# Mutations at the interface of a nanobody with a hydrogenase maturation protease

The target is a hydrogenase maturation protease from Betaproteobacteria.

Target sequence: MHVVVIAVGNDARGDDALGPMLLTRVTEAGFTGVKTQLEFQLQVEHALDLAGADLVLFIDAAHGLRHPCELQELEPARATPAFSHALAPEAVLAVLEQLEGHAPPSFQLSVRGERFGLGEALSPLAEEAFDHAWELLATLLSAPGLLAWRRLAGMHRH

Starting nanobody (VHH), numbered sequentially along the chain: DVQLVESGGGLVQPGGSLRLSCAASGFTFSDYPMGWFRQAPGKEREFIGTILPKTGMAWYAVSEKGRFTISRDNSKNTLYLQMNSLRPEDTAVYYCARVNISSEDLTYDYWGQGTLVTVSS

A model of the two together, with the target as the first chain:
């Protein structure tokens, strides 16, 4: 099982540090078969980093979430942008699909943040979200499986 | 060694509420995700939801319509299922189960004997 975990974020911008911080925990835990990668922004060339993966997980902070974290299965975007500065994960997957004829099953872990200012500390809301996201992430990576990830992504939260 | 014992089942009228309990022993309860299942007469066992051990984060089957809430109290080694707005189709034997943390795909390795819930006017 080859799992690629890509965190997107800037640890100098408040709660945007959530992705980088979670990825540090993943690296420290040393999950078998997990490759980690940290990016400030997704770009077209990152599609090649996903080649050969059995599972892909993107981690990103988001504002406006109802829950501390959310897991969603991704589909490649229907149209690849002709010009882009930063890509959504779905666009990166579309590039890979165009290059390779297929894309690996891919998921996004969105983590609730509320403030993203330069030099800001992690908010109390984001500290809670970090604990929840870490517990879910450790669960996903301890014994990674497509069926389990699809079940969790497809289930309801209250 | 590992034991899960459900309780709190019984006869309840449609629209009523019931809280089920699952007493856990023989393992470190606070390290394990847990789940609830049910089996109606003549049907296969149906997944209700699962709850993570530390944060209490829970997920529910798509068919579940927000009437059931899973919670846990790690200090009492107890798992709960709060059921509200009960309907006759909720009549089933309800089971708690422990997630197998050594297995891929969120399988369950230990099961309780079940508690019967009957919803009848």

All structures and changes in binding described here are computational predictions rather than experimental observations.

## CDR1 and the CDR2 surface

In round 1, Pro33→His in the binder's CDR1 ranks lower than the starting design. Proline has no steady contact with the target, whereas histidine rests against target Thr139 and hydrogen-bonds to it. Further contacts form with target Met155 and His156, but binder Trp59 loses its packing against target Leu152. That lost nonpolar contact may outweigh the gains, and the starting sequence remains the working design.

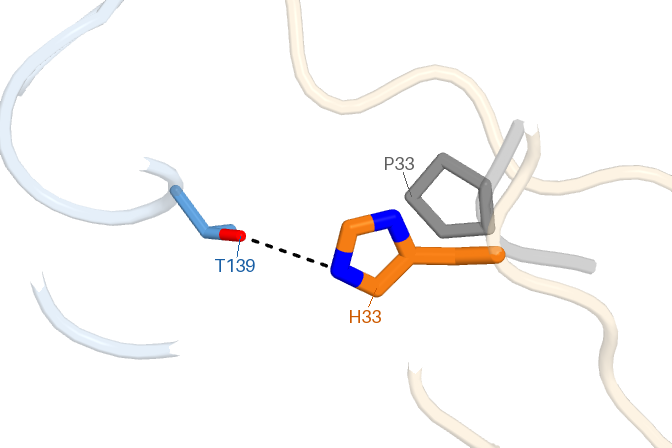
Pro33→His is shown with target Thr139, with the old side chain in gray, the new one in orange and the target in blue. In every panel, a dashed line is a polar contact in that particular model; the discussion ignores those that don't recur across predictions.

Round 2 tests Met57→Phe in CDR2, which is predicted to diminish binding sharply. Methionine lies against target Cys69, His132 and Arg157, while the phenylalanine variant cannot be placed reliably on the target. A rigid ring may fit poorly where a flexible, unbranched chain can bend between its neighbors. Met57 stays.

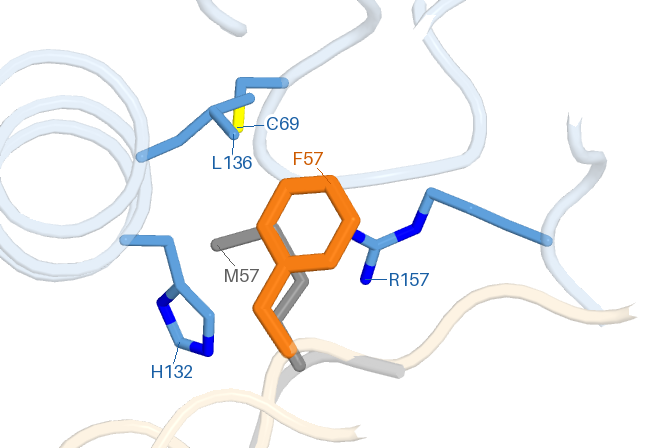
Met57→Phe is shown with target Cys69, His132, Leu136 and Arg157.

With Pro53→Tyr, also in CDR2, the round 3 design ranks far lower. Proline sits against target Glu135, and its replacement leaves no dependable model of the complex. Tyrosine both adds bulk and releases proline's constraint on the backbone, either of which could disturb the loop. The mutation is dropped.

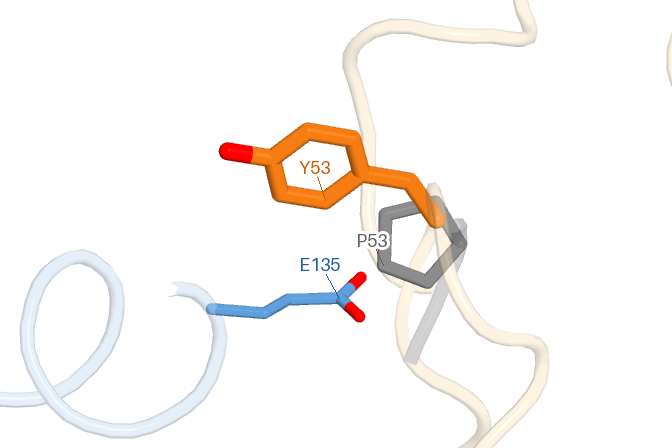
Pro53→Tyr appears beside target Glu135.

Trp59→Glu, at the end of CDR2, underperforms badly in silico in round 4. Tryptophan spans target Leu136, Leu152, Met155 and Arg157. Glutamate keeps the Met155 contact and forms a salt bridge with target Arg151, but gives up the rest. Elsewhere, binder Phe47 and Asp105 part from target Met155 and Leu147, respectively, and the main-chain hydrogen bond between binder Tyr60 and target His156 disappears. The new charge pair apparently cannot repay these losses, and Trp59 is retained.

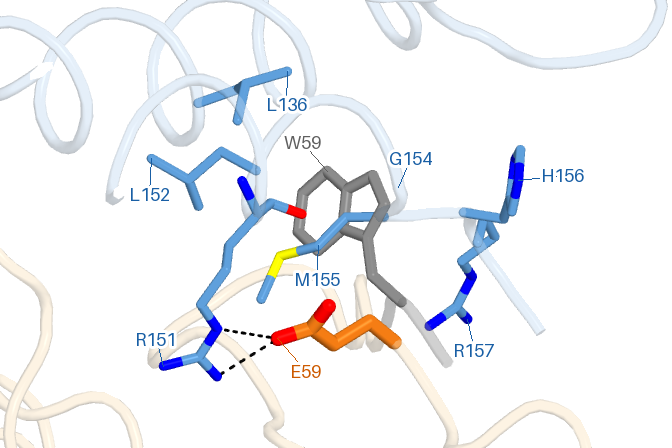
Trp59→Glu is drawn among target residues including Leu136, Arg151, Leu152, Met155 and Arg157.

## CDR3 and CDR2 along the target helices

Round 5 introduces Ile101→Phe in CDR3, which is predicted to boost binding. Isoleucine makes no lasting contact, but phenylalanine reaches Thr139 on a target helix, and binder Asp105 gains a salt bridge with target Arg151. The larger side chain plausibly fills space beside the threonine and helps settle CDR3 against the target. Phe101 joins the working design.

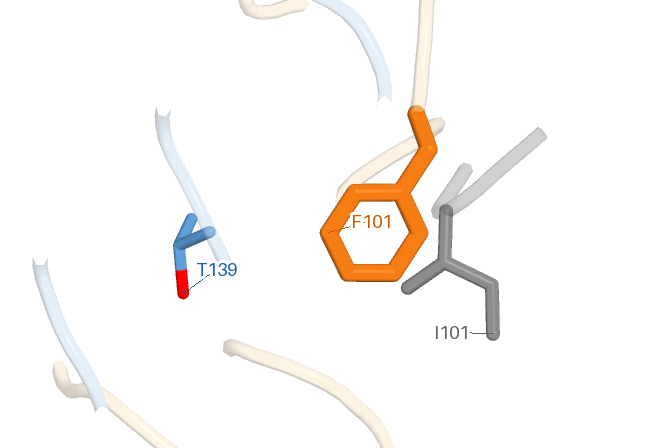
Ile101→Phe is shown next to target Thr139.

In round 6, Trp59→Lys ranks far below the updated working design and is discarded. Where tryptophan covers target Leu136, Leu152, Met155 and Arg157, the lysine variant has no well-defined binding mode. A positive charge is probably unwelcome on this partly nonpolar patch, close to target Arg151 and Arg157.

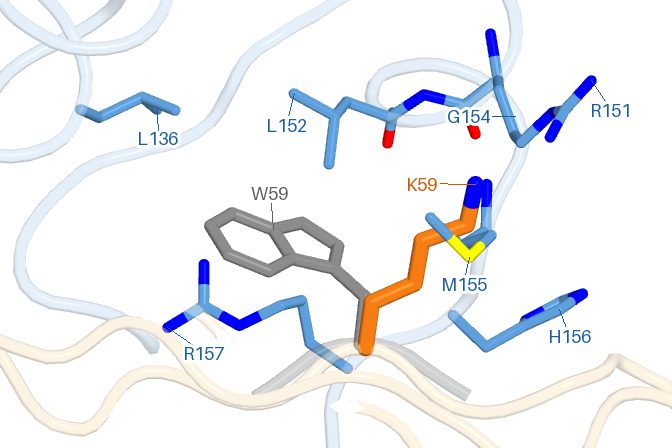
Trp59→Lys is laid onto the earlier design's pose, with target residues including Leu136, Arg151, Leu152, Met155 and Arg157.

Thr55→Leu in CDR2 leaves the ranking essentially unchanged in round 7. Threonine touches target His132 and Glu135 and hydrogen-bonds to Glu135 through both side chain and backbone. Leucine keeps the packing and the backbone bond and extends to target Asp131, but it lacks the hydroxyl, and binder Met57 loses contact with target Arg157. The gains and losses seem to cancel, so the working design keeps Thr55.

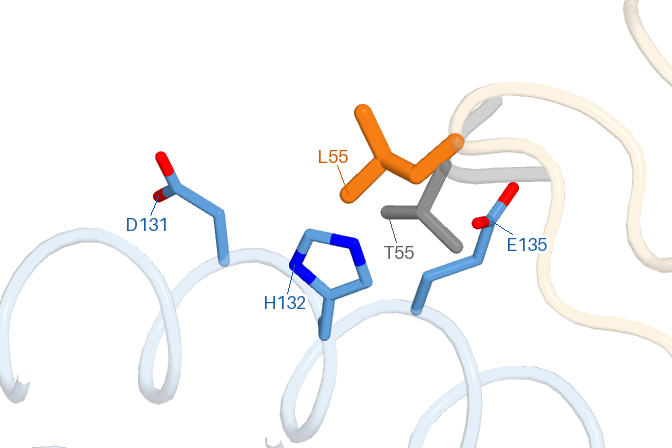
Thr55→Leu appears with target Asp131, His132 and Glu135.

Round 8 makes the CDR2 mutation Leu52→His, and predicted binding falls steeply. In the working design, leucine lies against target Glu135 and Leu136; with histidine, the placement of the nanobody becomes uncertain. A polar ring may be a poor partner for the target leucine and the aliphatic stem of the glutamate. The mutation is not kept.

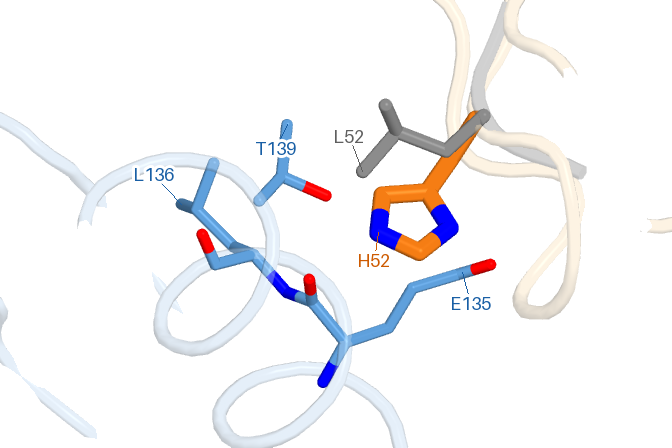
Leu52→His is superimposed on the earlier design's pose, beside target Glu135, Leu136 and Thr139.

## The CDR3 flank and binder position 57

The round 9 mutation, Leu106→Gln in CDR3, is predicted to diminish binding greatly. Leucine contacts target Ala148 and Arg151 and makes a backbone hydrogen bond to the arginine. Glutamine holds no stable contact, and neighboring binder Asp105 loses both its packing against target Leu147 and its salt bridge with Arg151. This suggests that the nonpolar side chain anchors a stretch of CDR3, including its polar interactions. Leu106 remains.

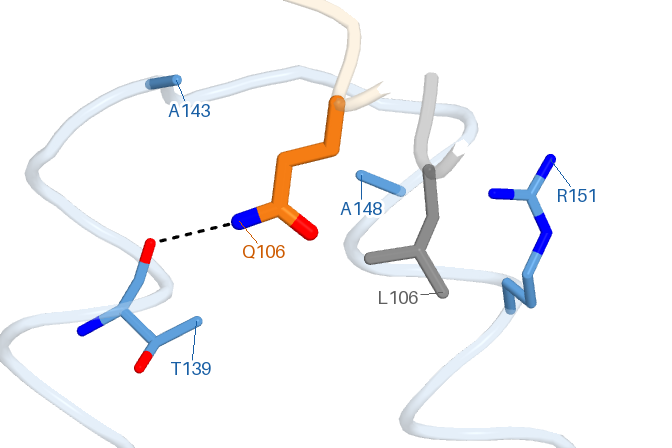
Leu106→Gln is shown with target Thr139, Ala143, Ala148 and Arg151.

Round 10 repeats Met57→Phe, now alongside Phe101, and the variant again ranks far lower. Methionine still meets target Cys69, His132 and Arg157, and phenylalanine again yields no reliable complex. The change in CDR3 evidently does nothing to accommodate a ring in this part of CDR2, so methionine is kept.

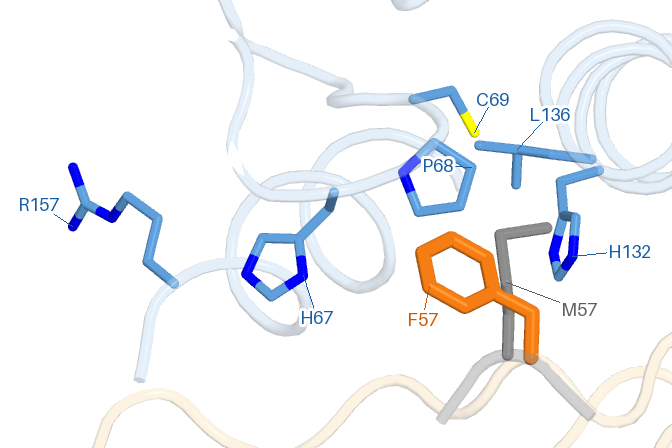
Met57→Phe is drawn with target His67, Pro68, Cys69, His132, Leu136 and Arg157.

In round 11, Glu104→Tyr in CDR3 underperforms the working design in silico and is set aside. Both side chains only graze target Leu147 and Ala148, so the contacts do not explain the decline.

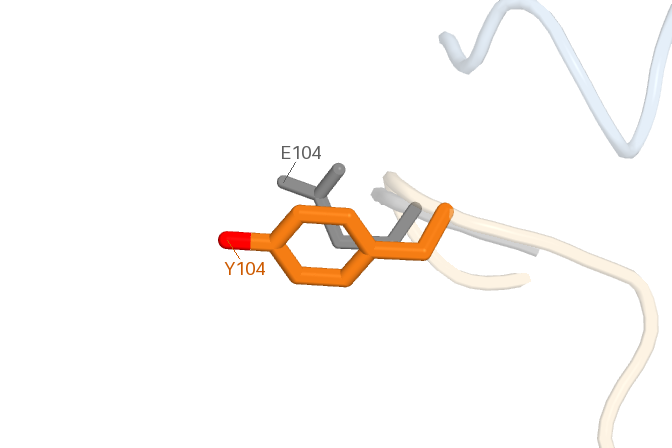
Glu104→Tyr is shown with no target residue near enough to be drawn.

A large drop in rank follows Met57→Leu in round 12. Methionine fits among target Cys69, His132 and Arg157, but the leucine variant finds no convincing position on the target. Leucine is nonpolar and similar in volume, so hydrophobicity alone seems insufficient. Taken with the phenylalanine results, this points to a need for the reach and flexibility of methionine, which stays in place.

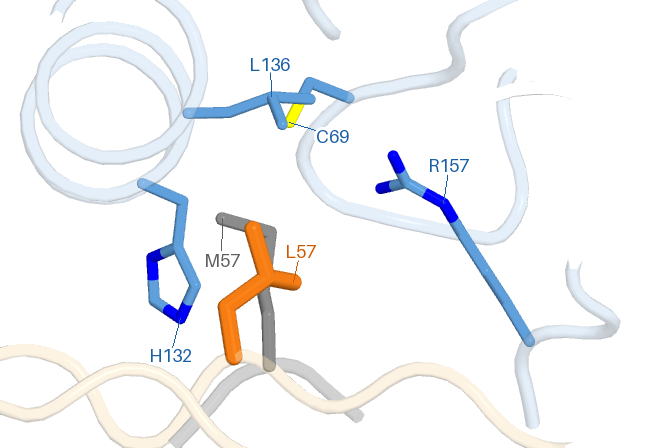
Met57→Leu appears among target Cys69, His132, Leu136 and Arg157.

## CDR2 at the framework boundary

Round 13 tests Trp59→Asn, which is predicted to diminish binding severely. Tryptophan's broad contact with target Leu136, Leu152, Met155 and Arg157 gives way to a complex too uncertain to interpret. Asparagine is neutral, so charge cannot account for every loss at this position. The original binding geometry probably depends on the large indole surface, and the working design is unchanged.

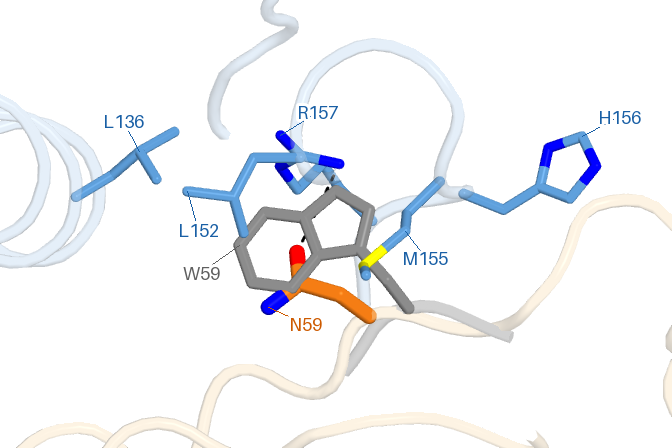
Trp59→Asn is shown with target Leu136, Leu152, Met155, His156 and Arg157.

In round 14, Trp59→Ser ranks about level with the working design. Serine gives up target Leu136 and Arg157, still touches Leu152 and Met155, and hydrogen-bonds to the backbone of Arg151. The nanobody also shifts. Binder Phe47 moves from target Met155 to Arg151, binder Leu52 picks up target Thr139 and Met155, and binder Ala58 and Tyr60 lose their backbone hydrogen bonds to target Arg157 and His156, respectively.

The small serine may permit a compensating arrangement that glutamate, lysine and asparagine do not. It brings no predicted advantage, and Trp59 is carried forward.

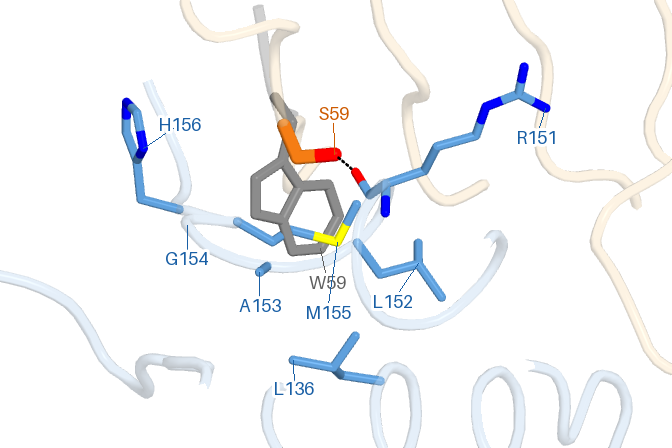
Trp59→Ser is drawn with target residues including Leu136, Arg151, Leu152, Met155 and His156.

## Around target Glu135, Leu136 and Thr139

Leu52→Val underperforms by a wide margin in silico in round 15. Leucine reaches target Glu135 and Leu136, whereas the valine variant settles into no trustworthy orientation. Valine is also nonpolar, but it is shorter and branches nearer the backbone, so it may fall short of the helix. It is not adopted.

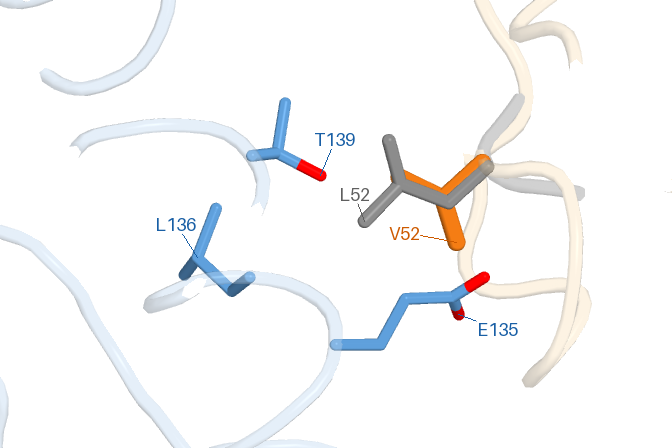
Leu52→Val is overlaid on the earlier design's pose, with target Glu135, Leu136 and Thr139.

In round 16, Leu52→Phe outperforms the working design in silico. Phenylalanine preserves the contacts with target Glu135 and Leu136 and adds Thr139. Nearby, binder Thr50 gains target Met155 and binder Thr55 gains target Asp131, while binder Met57 trades target Cys69 and Arg157 for Glu135. Set against histidine and valine, the result suggests that this site rewards a side chain that is both nonpolar and large enough to cover the helix face. The working design now carries Phe52 and Phe101.

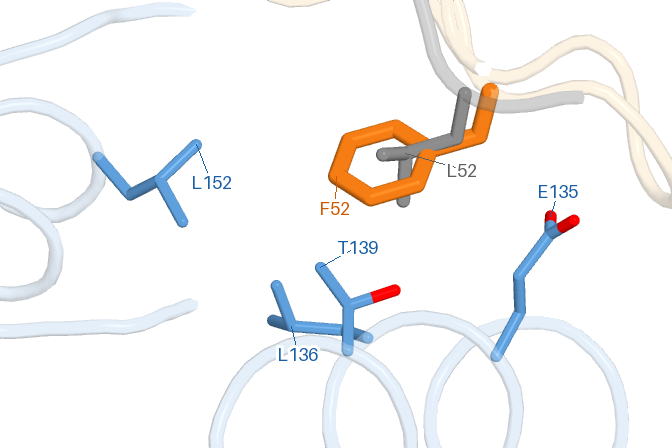
Leu52→Phe appears with target Glu135, Leu136, Thr139 and Leu152.

Round 17 returns to Pro33→His, which ranks higher and enters the working design. As in round 1, histidine replaces a proline with no steady target contact and both touches and hydrogen-bonds to target Thr139. This time binder Trp59 does not lose target Leu152, and the only loss is between binder Met57 and target Glu135.

Binder Phe52 and Phe101 now also meet Thr139 and may let histidine engage it without unsettling the surrounding packing. Both were added between the two tests of His33, so neither alone can be credited with the reversal.

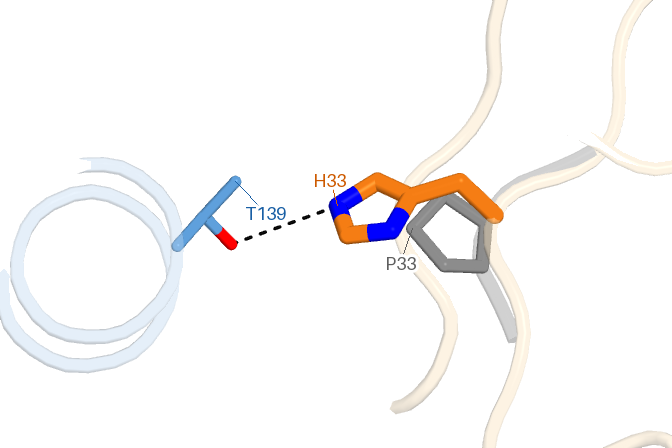
Pro33→His is shown beside target Thr139.

In round 18, Phe52→Tyr is predicted to diminish binding drastically. Phenylalanine lies across target Glu135, Leu136 and Thr139, while the tyrosine variant has no reliably modelled complex. The only addition is a hydroxyl, which may collide with the target or be buried without a hydrogen-bond partner. This agrees with a snug, nonpolar site, and Phe52 is retained.

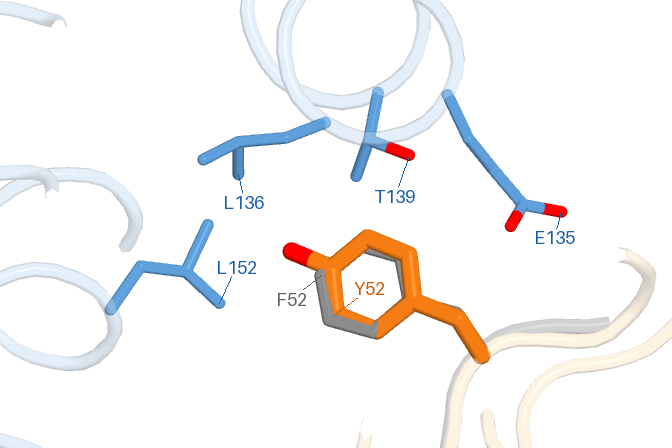
Phe52→Tyr is drawn with target Glu135, Leu136, Thr139 and Leu152.

## The assembled interface

The best design overall is Pro33→His/Leu52→Phe/Ile101→Phe. It ranks far higher than the starting nanobody, and its interface is predicted with confidence.

Final sequence: DVQLVESGGGLVQPGGSLRLSCAASGFTFSDYHMGWFRQAPGKEREFIGTIFPKTGMAWYAVSEKGRFTISRDNSKNTLYLQMNSLRPEDTAVYYCARVNFSSEDLTYDYWGQGTLVTVSS

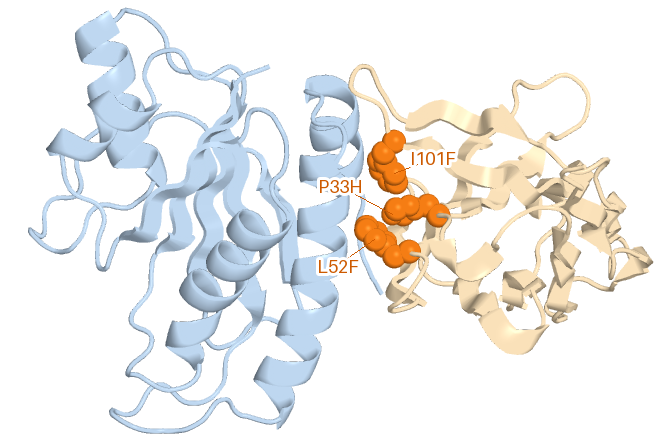
The whole final complex is shown with the target in pale blue, the binder in pale orange and the side chains that differ from the start as orange spheres.

The predictions favor a binder that covers the target helix around Thr139 with nonpolar rings, using phenylalanine at binder positions 52 and 101. Position 52 is selective, and the shorter valine and the more polar histidine and tyrosine are all strongly disfavored. Histidine at position 33 adds a hydrogen bond to Thr139 and is favored with both phenylalanines present, though not in the starting sequence.

Elsewhere in CDR2, the predictions favor Pro53 against target Glu135, a flexible Met57 among target Cys69, His132 and Leu136, and a broad Trp59 across target Leu71, Leu136, Leu152, Met155 and Arg157. Serine at position 59 is tolerated with a shifted pose, and position 55 accepts either threonine or leucine. The binder's framework extends the modelled interface, with Phe47 against target Met155 and backbone hydrogen bonds to target His156 and His158, although no mutation tests these positions. In CDR3, nonpolar Leu106 appears to support the salt bridge from binder Asp105 to target Arg151.

The other substitutions to avoid are tyrosine at binder position 53 or 104, phenylalanine or leucine at 57, glutamate, lysine or asparagine at 59, and glutamine at 106. Overall, the predictions favor closely fitted nonpolar packing, with hydrogen bonds and salt bridges added where they leave that packing largely intact.